Reading an antibody interface with the phycocyanobilin lyase alpha subunit

The target, a phycocyanobilin lyase alpha subunit sequence from Cyanobacteriota: MIEPFVEHFVPKVQFAAARALYQLTENPMYGERLVKGLQEKTLQVRRSALMDLGAIGYLEAVDAIAKTLAENSLKLIALKGILEHHLTKRSLTQELDNDLVHLMNLMDSLL

The starting binder, an antibody Fv: VH: QVQLQESGPGLVAPSQSLSITCTVSGFSLTDSFMNWVRQPPGKGLEWLGMILPGGRTEYNSALKSRLSISKDNSKSQVFLKMNSLHTDDTARYYCARQMDFAMAYWGQGTTLTVSS VL: DIVLTQSPASLSASVGETVTITCRASGNLKKLLAWYQQKQGKSPQLLVYYANKLYDGVPSRFSGSGSGTQYSLKINSLQPDDFGSYYCQHQRGYVTTFGGGTKLEIK

This is the structural model for those sequences.
Amino acid sequence: MIEPFVEHFVPKVQFAAARALYQLTENPMYGERLVKGLQEKTLQVRRSALMDLGAIGYLEAVDAIAKTLAENSLKLIALKGILEHHLTKRSLTQELDNDLVHLMNLMDSLL
Amino acid sequence: QVQLQESGPGLVAPSQSLSITCTVSGFSLTDSFMNWVRQPPGKGLEWLGMILPGGRTEYNSALKSRLSISKDNSKSQVFLKMNSLHTDDTARYYCARQMDFAMAYWGQGTTLTVSS
Amino acid sequence: DIVLTQSPASLSASVGETVTITCRASGNLKKLLAWYQQKQGKSPQLLVYYANKLYDGVPSRFSGSGSGTQYSLKINSLQPDDFGSYYCQHQRGYVTTFGGGTKLEIK
Repeated sequence: MIEPFVEHFVPKVQFAAARALYQLTENPMYGERLVKGLQEKTLQVRRSALMDLGAIGYLEAVDAIAKTLAENSLKLIALKGILEHHLTKRSLTQELDNDLVHLMNLMDSLL
Repeated sequence: QVQLQESGPGLVAPSQSLSITCTVSGFSLTDSFMNWVRQPPGKGLEWLGMILPGGRTEYNSALKSRLSISKDNSKSQVFLKMNSLHTDDTARYYCARQMDFAMAYWGQGTTLTVSS
Repeated sequence: DIVLTQSPASLSASVGETVTITCRASGNLKKLLAWYQQKQGKSPQLLVYYANKLYDGVPSRFSGSGSGTQYSLKINSLQPDDFGSYYCQHQRGYVTTFGGGTKLEIK
């Protein structure tokens, strides 16, 4: 029942559906719909997108999060959420990949 | 009107590298998922990888060490590079635009022959 | 990676018949499965996505079904233009794979 709402014209409903569908499927198309929220004119929409992207751990968003016009403190919260999401999935024997190193460098640049 | 067109070298010797360009029109690469798919003669479709709107790439795990996908948004071009070619890499190579959950738009494909 | 096993590998049928092609997955696809048609010498064309949604312009004699690990494409009342190869593809996650294909030939 969530898929029809991804195309809904009210942005807040569209983003909630995209968040839920990403969590269910891990298909990056839904994560990329949330990334478009970082480009919205309204600051509160950009803030909501930051929170959603952090909560779902959408690693592909990290550059867009760093570039969006919003508070650095909220960007750091979102990036920390993404980092923590991927660290809890890792085994003790796995090395950090280039994407996680890049994420950590972006977090440092916002301090 | 959405269009995708692949262009490549046609014939390449083993151990060399492949470079194929997908030129698109009728849509923006900046918010598109772009895929590369190949098909050896008489065989099925094999997904090679994709590039996400933000530039992140994902690859077929069996080929990952030899593949590189990139794009130039301002030129409306997506690039596939493959190193260390074998005769097994002889195939028709397609680029495709992903819509929702599926590849709705495909180029005509370009044939690569790997032969000495 | 999720493996897709398509069956049958080839199938002969007459115009007017109804055929069913199956795609079995090694993991739950959550209905993120698509079907493609490829006619000889042509690029693949999307038929079905999200297991059962017809892509725009696809005739209603095509239908997709399934969930979990078992999916099917049904073609009612075969037309001459329907002969060719058919592929399933999963879209669960970032990495995708195609099924091995089914060649549908005129009897």

The site is mostly helical. At the start, VL meets target Y22, T25 and N27, VH covers target M29, Y30 and E32, and both chains reach target P28 and E60. Residues are numbered sequentially along each chain, and binder residues carry the label VH or VL. Each mutant is made from, and compared with, the parent sequence, meaning the best design so far. None of these antibodies has been made or assayed, so every structure and binding effect is a prediction.

1. The swap is VL G93Y, in CDR-L3, where the glycine makes a backbone-to-backbone hydrogen bond with target T25. This mutant is predicted to bind less avidly than the parent sequence. It has no reliably modelled position on the target, so there are no new contacts to read. Plausibly, a bulky ring obstructs the close approach that glycine allows.

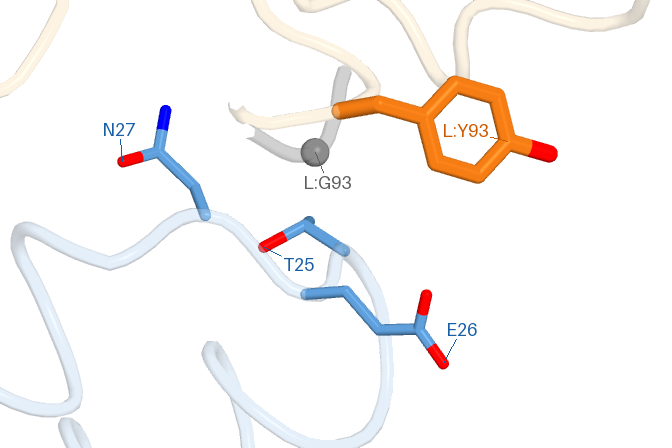
VL G93Y in the parent's pose near target T25, E26 and N27, with the old side chain gray, the new one orange and target residues blue. These views use one predicted model apiece and draw its polar contacts as dashes; the text follows the consensus of the predictions, so the two can differ.

2. VH P53S replaces a CDR-H2 proline that rests against target E32. In a word, the prediction is worse. Again the placement is too uncertain for contacts to explain the result. Proline restricts the backbone, so serine may loosen a loop that needs to hold its shape.

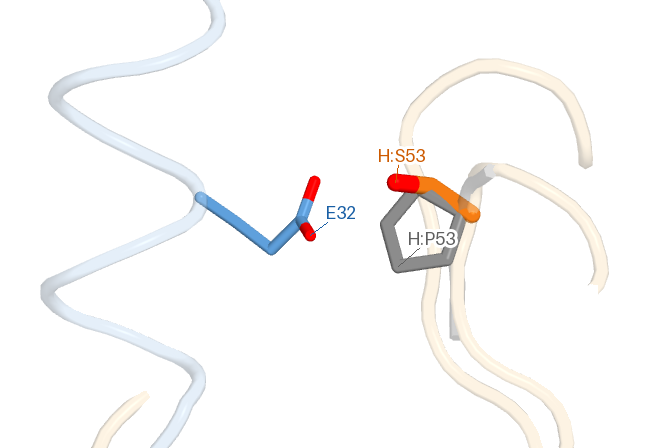
VH P53S in the parent's pose, beside target E32.

3. VL K30Y changes a CDR-L1 lysine that only grazes target L24. The modelled mutant engages the target far more strongly than the parent sequence does. The tyrosine lies against target L24 and T25, and its broad, rigid ring probably buries surface that the flexible lysine leaves exposed. This becomes the parent sequence.

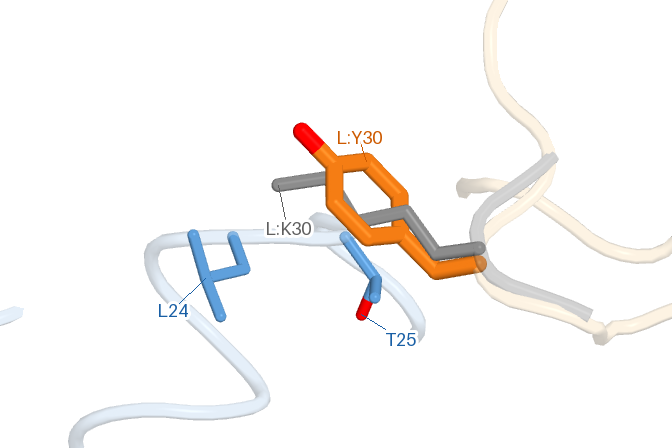
VL K30Y beside target L24 and T25, with the two binders superimposed.

4. VL G93Y is now tried alongside VL Y30, again replacing the glycine whose backbone bonds to target T25. The swap is expected to weaken binding greatly. As before, no trustworthy arrangement emerges. A better contact nearby apparently does not make room for a ring here.

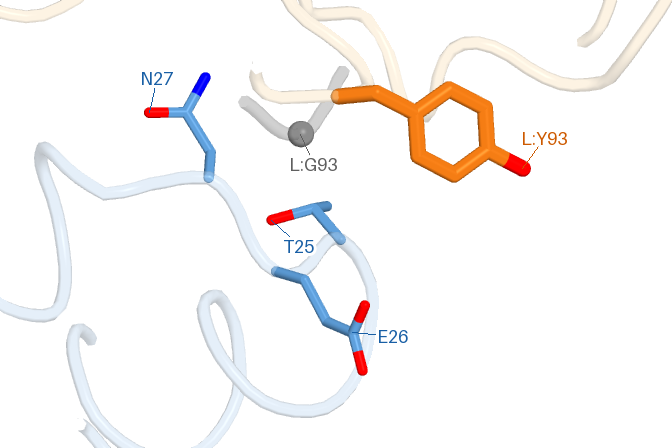
VL G93Y near target T25, E26 and N27.

5. Consider VL Y94D, which replaces a CDR-L3 tyrosine that hydrogen-bonds to target Y22 and E60 and leans on target P28 and E60. Predicted binding falls sharply. The aspartate keeps only the P28 contact, and the antibody shifts, bringing the backbone of VH G54 and G55 into hydrogen bonds with target E60. Aspartate is probably too short to replace the tyrosine's bonds, and its charge is ill suited to a neighbouring glutamate.

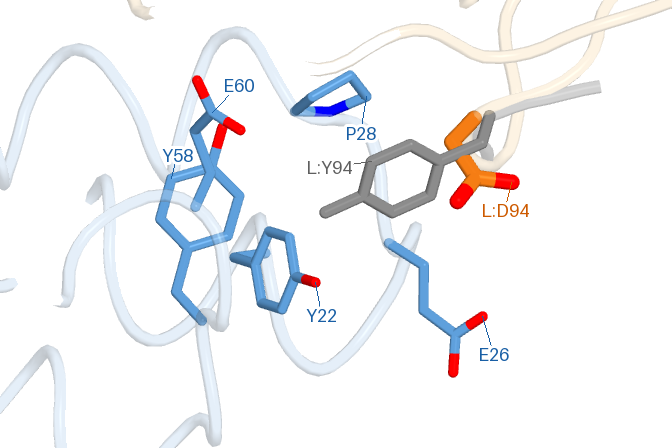
VL Y94D among target Y22, E26, P28, Y58 and E60.

6. This mutant pairs VH M99P with VL Y94R. The CDR-H3 methionine brushes target M29, while the tyrosine touches target Y22, P28 and E60. The mutant is predicted to bind more avidly than the parent sequence. The proline still only brushes M29, but the arginine keeps the Y22 hydrogen bond and P28 contact and forms a salt bridge with E60. Elsewhere, VH R56 reaches target L59 and D99, and VH D100 trades its contact with target M29 for a salt bridge to target R33. A long, positive side chain seems well matched to E60, although the gain cannot be assigned to either swap alone. Both are carried forward.

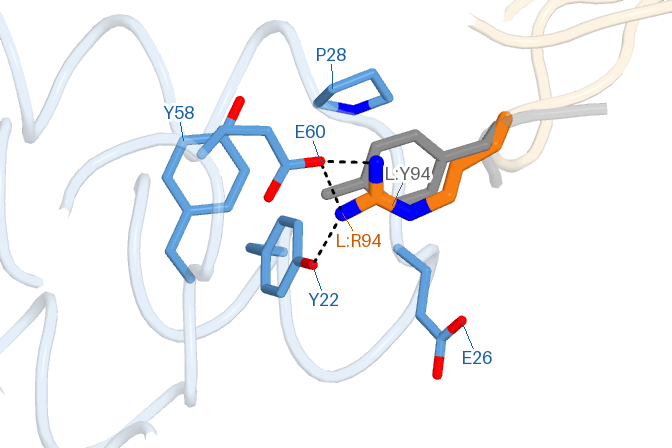
VL Y94R among target Y22, E26, P28, Y58 and E60.

7. VL G93E puts an acid in place of the glycine bonded to target T25. The one-word forecast is worse. The backbone bond disappears and the glutamate makes only glancing contact with T25. VL R92 gains a hydrogen bond to the T25 backbone, while VH R56 leaves target L59. Since tyrosine and glutamate both fare poorly, the likely common problem is fitting a sizeable side chain here.

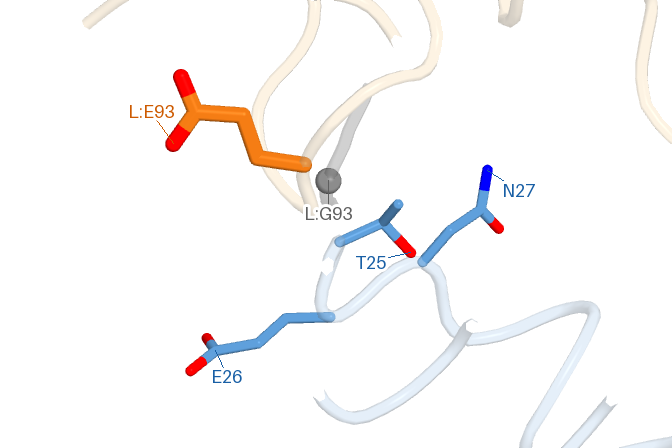
VL G93E near target T25, E26 and N27.

8. VL R94S replaces the arginine that meets target Y22, P28 and E60. In the model, this mutant holds the target less strongly than the parent sequence does. Serine loses those contacts and just skims target E26. VH L52 also comes off target P28, and VH F101 off target R33. Serine can form hydrogen bonds, but it probably lacks the reach to make them here.

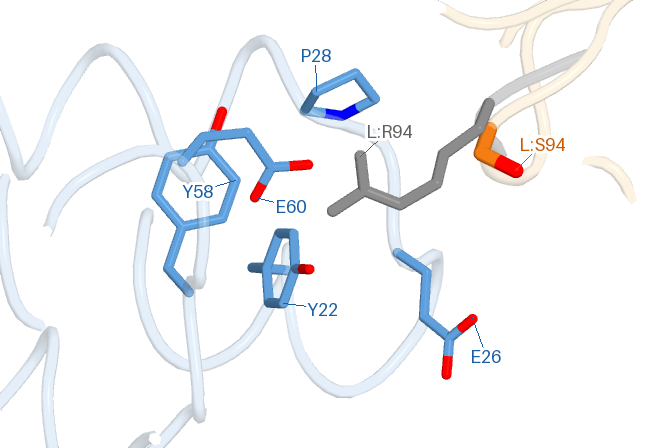
VL R94S among target Y22, E26, P28, Y58 and E60.

9. VH F101D comes together with VL R92W. The CDR-H3 phenylalanine lies across target M29, Y30 and R33, and the CDR-L3 arginine rests on target T25. The pair is expected to weaken binding. Tryptophan keeps the T25 contact, but aspartate retains only M29, and VL L32 loses target N27. Replacing a large nonpolar ring with a small charged group is a plausible cause, though the two swaps are not separated.

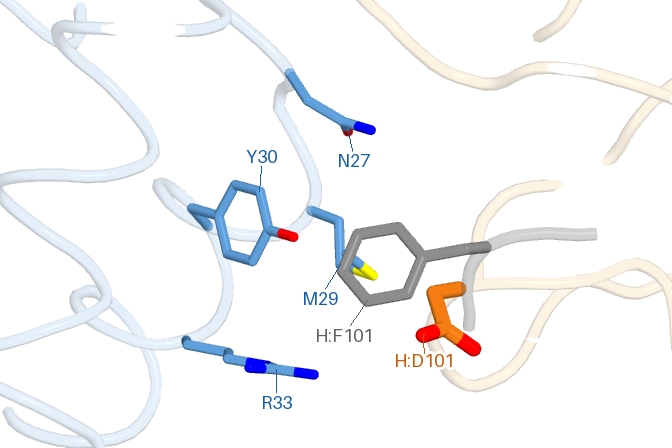
VH F101D near target N27, M29, Y30 and R33.

10. Take VH F101I with VL R94I, replacing the ring on target M29, Y30 and R33 and the arginine at target Y22, P28 and E60. Predicted binding is much poorer. The antibody shifts, leaving VH I101 at the fringe of M29 and VL I94 against target E26. VL G93 gains a backbone hydrogen bond to target N27, but VH R56 loses its salt bridges to target E60 and D99. Isoleucine offers neither a flat face nor a charge, so both swaps may contribute.

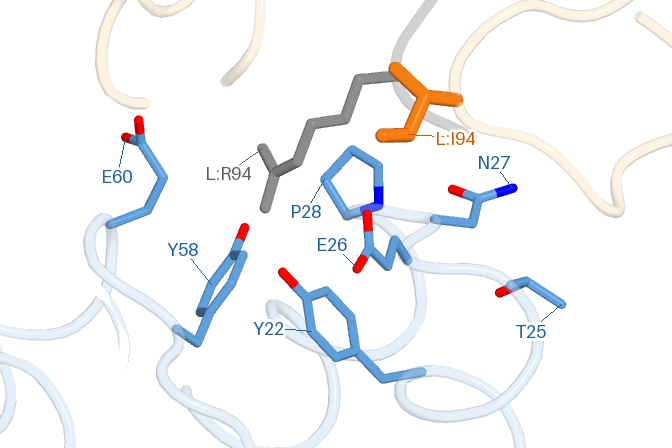
VL R94I among target Y22, E26, P28, Y58 and E60.

11. Here the swaps are VH L52W and VL K31R. The CDR-H2 leucine touches target P28 and E60, while the CDR-L1 lysine has no persistent partner. This mutant is expected to bind more avidly than the parent sequence. Tryptophan keeps the leucine's contacts and adds a hydrogen bond to target Y58, and arginine settles against target E3. VL Y50, itself unchanged, now hydrogen-bonds to the target's E3 backbone and Y30, and lies against that tyrosine. VH P53 and R56 give up target E32 and L59 respectively, and VH E58 no longer sits close to the like charge of target E60. The wider footprint may explain the gain, with the share of each swap unknown. Both enter the parent sequence.

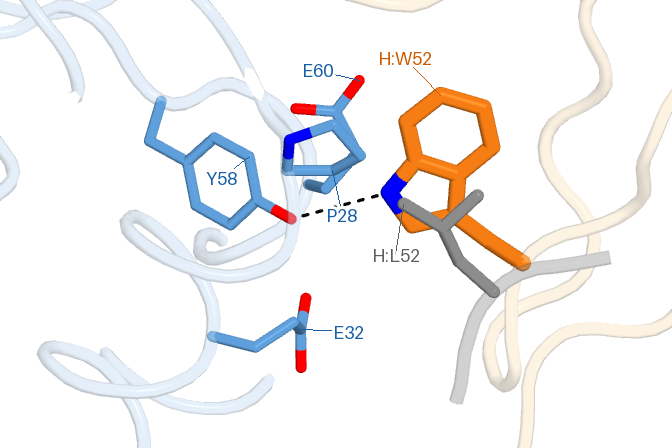
VH L52W near target P28, E32, Y58 and E60.

12. VH F101V and VL R31I replace the ring on target M29, Y30 and R33 and the arginine against target E3. The prediction, put briefly, is far worse. Valine reaches only M29, and isoleucine finds no lasting partner. VH W52 picks up target E32, but VL Y50 loses its hold on target E3 and its packing against target Y30. Both replacements are shorter and may simply fail to reach, though their effects cannot be told apart.

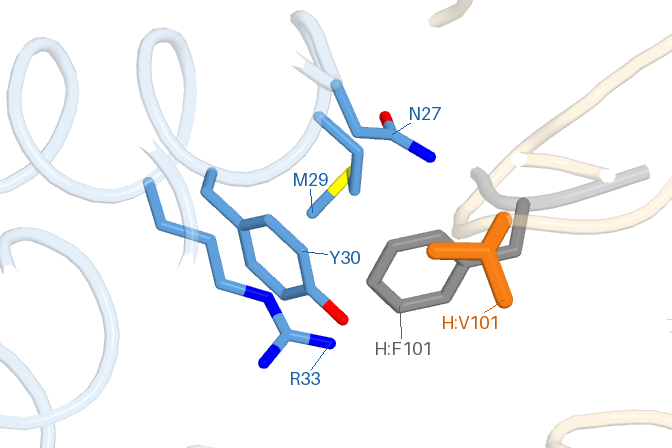
VH F101V near target N27, M29, Y30 and R33.

13. VH F101L changes only the phenylalanine spanning target M29, Y30 and R33. The computed complex is less strongly bound than that of the parent sequence. Leucine keeps just M29, and VL Y50 loses its hydrogen bonds to target E3 and Y30, along with its packing on the latter. This isolated swap suggests that being nonpolar is not enough. Aspartate, isoleucine, valine and leucine all miss target Y30 and R33, so the ring's size and shape probably matter, perhaps also in supporting the neighbouring VL contacts.

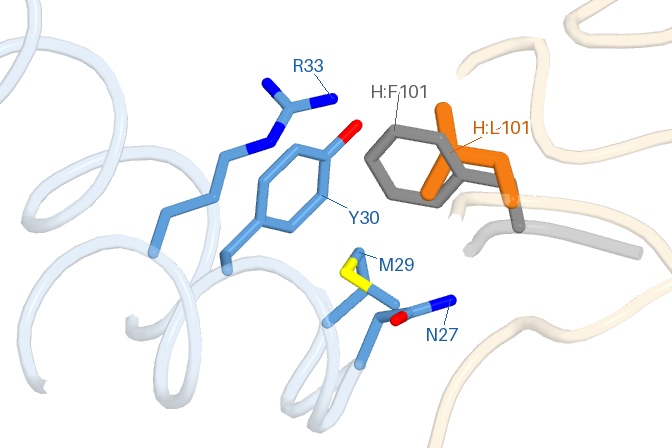
VH F101L near target N27, M29, Y30 and R33.

14. This mutant combines VL Y30R and VL Y50R. The first tyrosine covers target E3, L24 and T25. The second, in CDR-L2, touches target E3, V6 and Y30, hydrogen-bonding to the E3 backbone and to Y30. The swaps are expected to weaken binding substantially. VL R30 makes no stable contact, while VL R50 forms a salt bridge with E3 and keeps a hydrogen bond to target Y30. VH W52 loses its bond to target Y58, and VH F101 loses target M29 and R33. The new charge pair apparently cannot repay the lost aromatic packing.

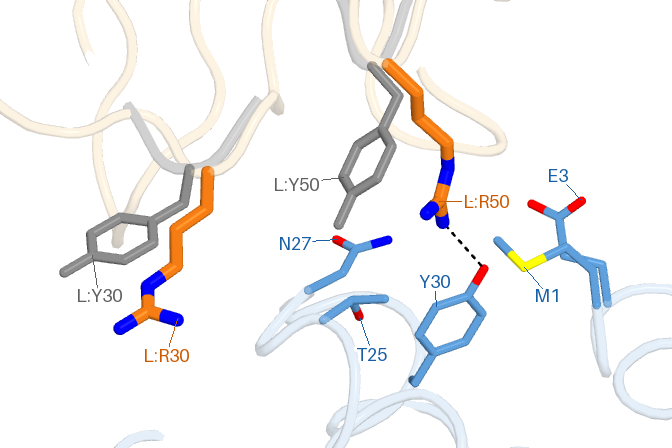
VL Y30R and Y50R near target M1, E3, T25, N27 and Y30, with the two binders superimposed.

15. Consider VH F33R with VL Y50W. The CDR-H1 phenylalanine covers target P28, M29 and E32, and the tyrosine meets target E3, V6 and Y30. Predicted binding drops steeply. The mutant cannot be placed with any certainty, so contacts offer no explanation. Arginine may sit badly on the nonpolar P28 and M29, or tryptophan may miss the bonds that tyrosine makes.

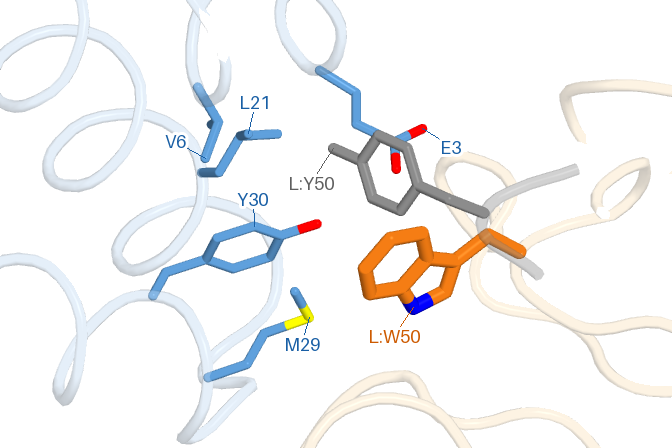
VL Y50W near target E3, V6, L21, M29 and Y30.

16. VL Y50P changes only the tyrosine that meets target E3, V6 and Y30. This mutant is predicted to bind far less avidly than the parent sequence. Proline has no consistent contact with the target, VL R31 loses target E3, and VL R92 loses a hydrogen bond to the target's L24 backbone. Removing both ring and hydroxyl probably undoes this edge of the interface, and proline may also distort the loop.

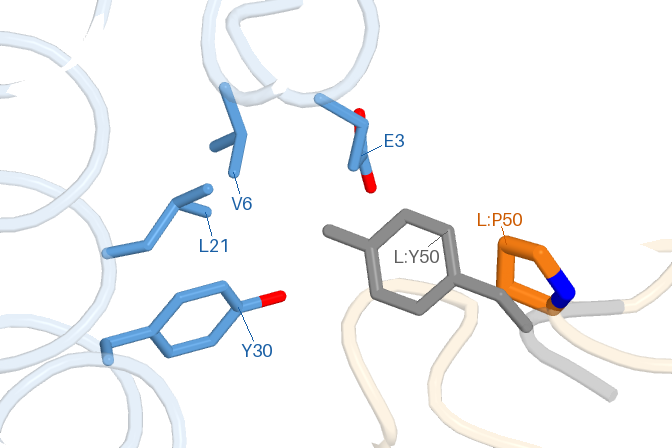
VL Y50P near target E3, V6, L21 and Y30.

The best design overall is mutant 11, carrying VH L52W and M99P with VL K30Y, K31R and Y94R. It is predicted to bind far better than the starting antibody, and its interface is modelled with confidence.

Its sequence: VH: QVQLQESGPGLVAPSQSLSITCTVSGFSLTDSFMNWVRQPPGKGLEWLGMIWPGGRTEYNSALKSRLSISKDNSKSQVFLKMNSLHTDDTARYYCARQPDFAMAYWGQGTTLTVSS VL: DIVLTQSPASLSASVGETVTITCRASGNLYRLLAWYQQKQGKSPQLLVYYANKLYDGVPSRFSGSGSGTQYSLKINSLQPDDFGSYYCQHQRGRVTTFGGGTKLEIK

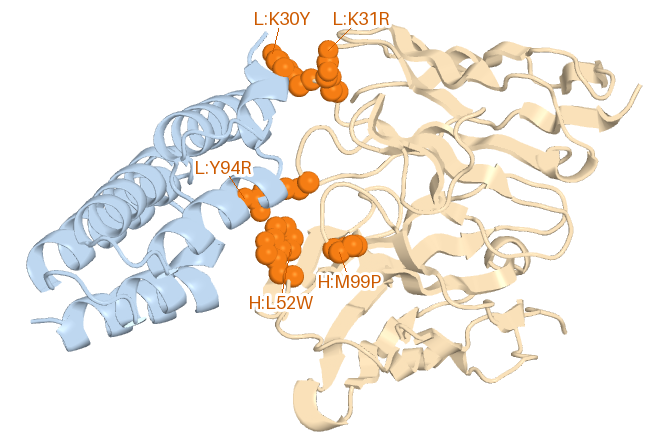
The whole final complex, with the target pale blue, the binder pale orange and the side chains that differ from the start as orange spheres.

The predictions favor aromatic side chains across this site: VL Y30 on target L24 and T25, VL Y50 on target E3, V6 and Y30, and VH F101 on target M29, Y30 and R33. Single swaps support each of these. VH F33 and W52 add rings around target P28, but these positions are changed only in pairs, as are VH 99 and VL 31, so their individual worth is less certain.

Around the rings, the models favor long side chains with complementary charge. VL R94 reaches target Y22 and E60, and VH R56 pairs with target E60 and D99. VH D100 pairs with target R33 and VL K53 with target E7, although VH 56, VH 100 and VL 53 are never varied. The models also favor keeping VH P53, and keeping VL G93, whose backbone meets target T25 beside the bonds from VL Q91 and R92 to target N27 and L24.

The predictions argue against bulk at VL 93, short or acidic residues at VL 94, smaller non-aromatic residues at VH 101, proline at VL 50, and trading the tyrosines at VL 30 and 50 together for positive charge.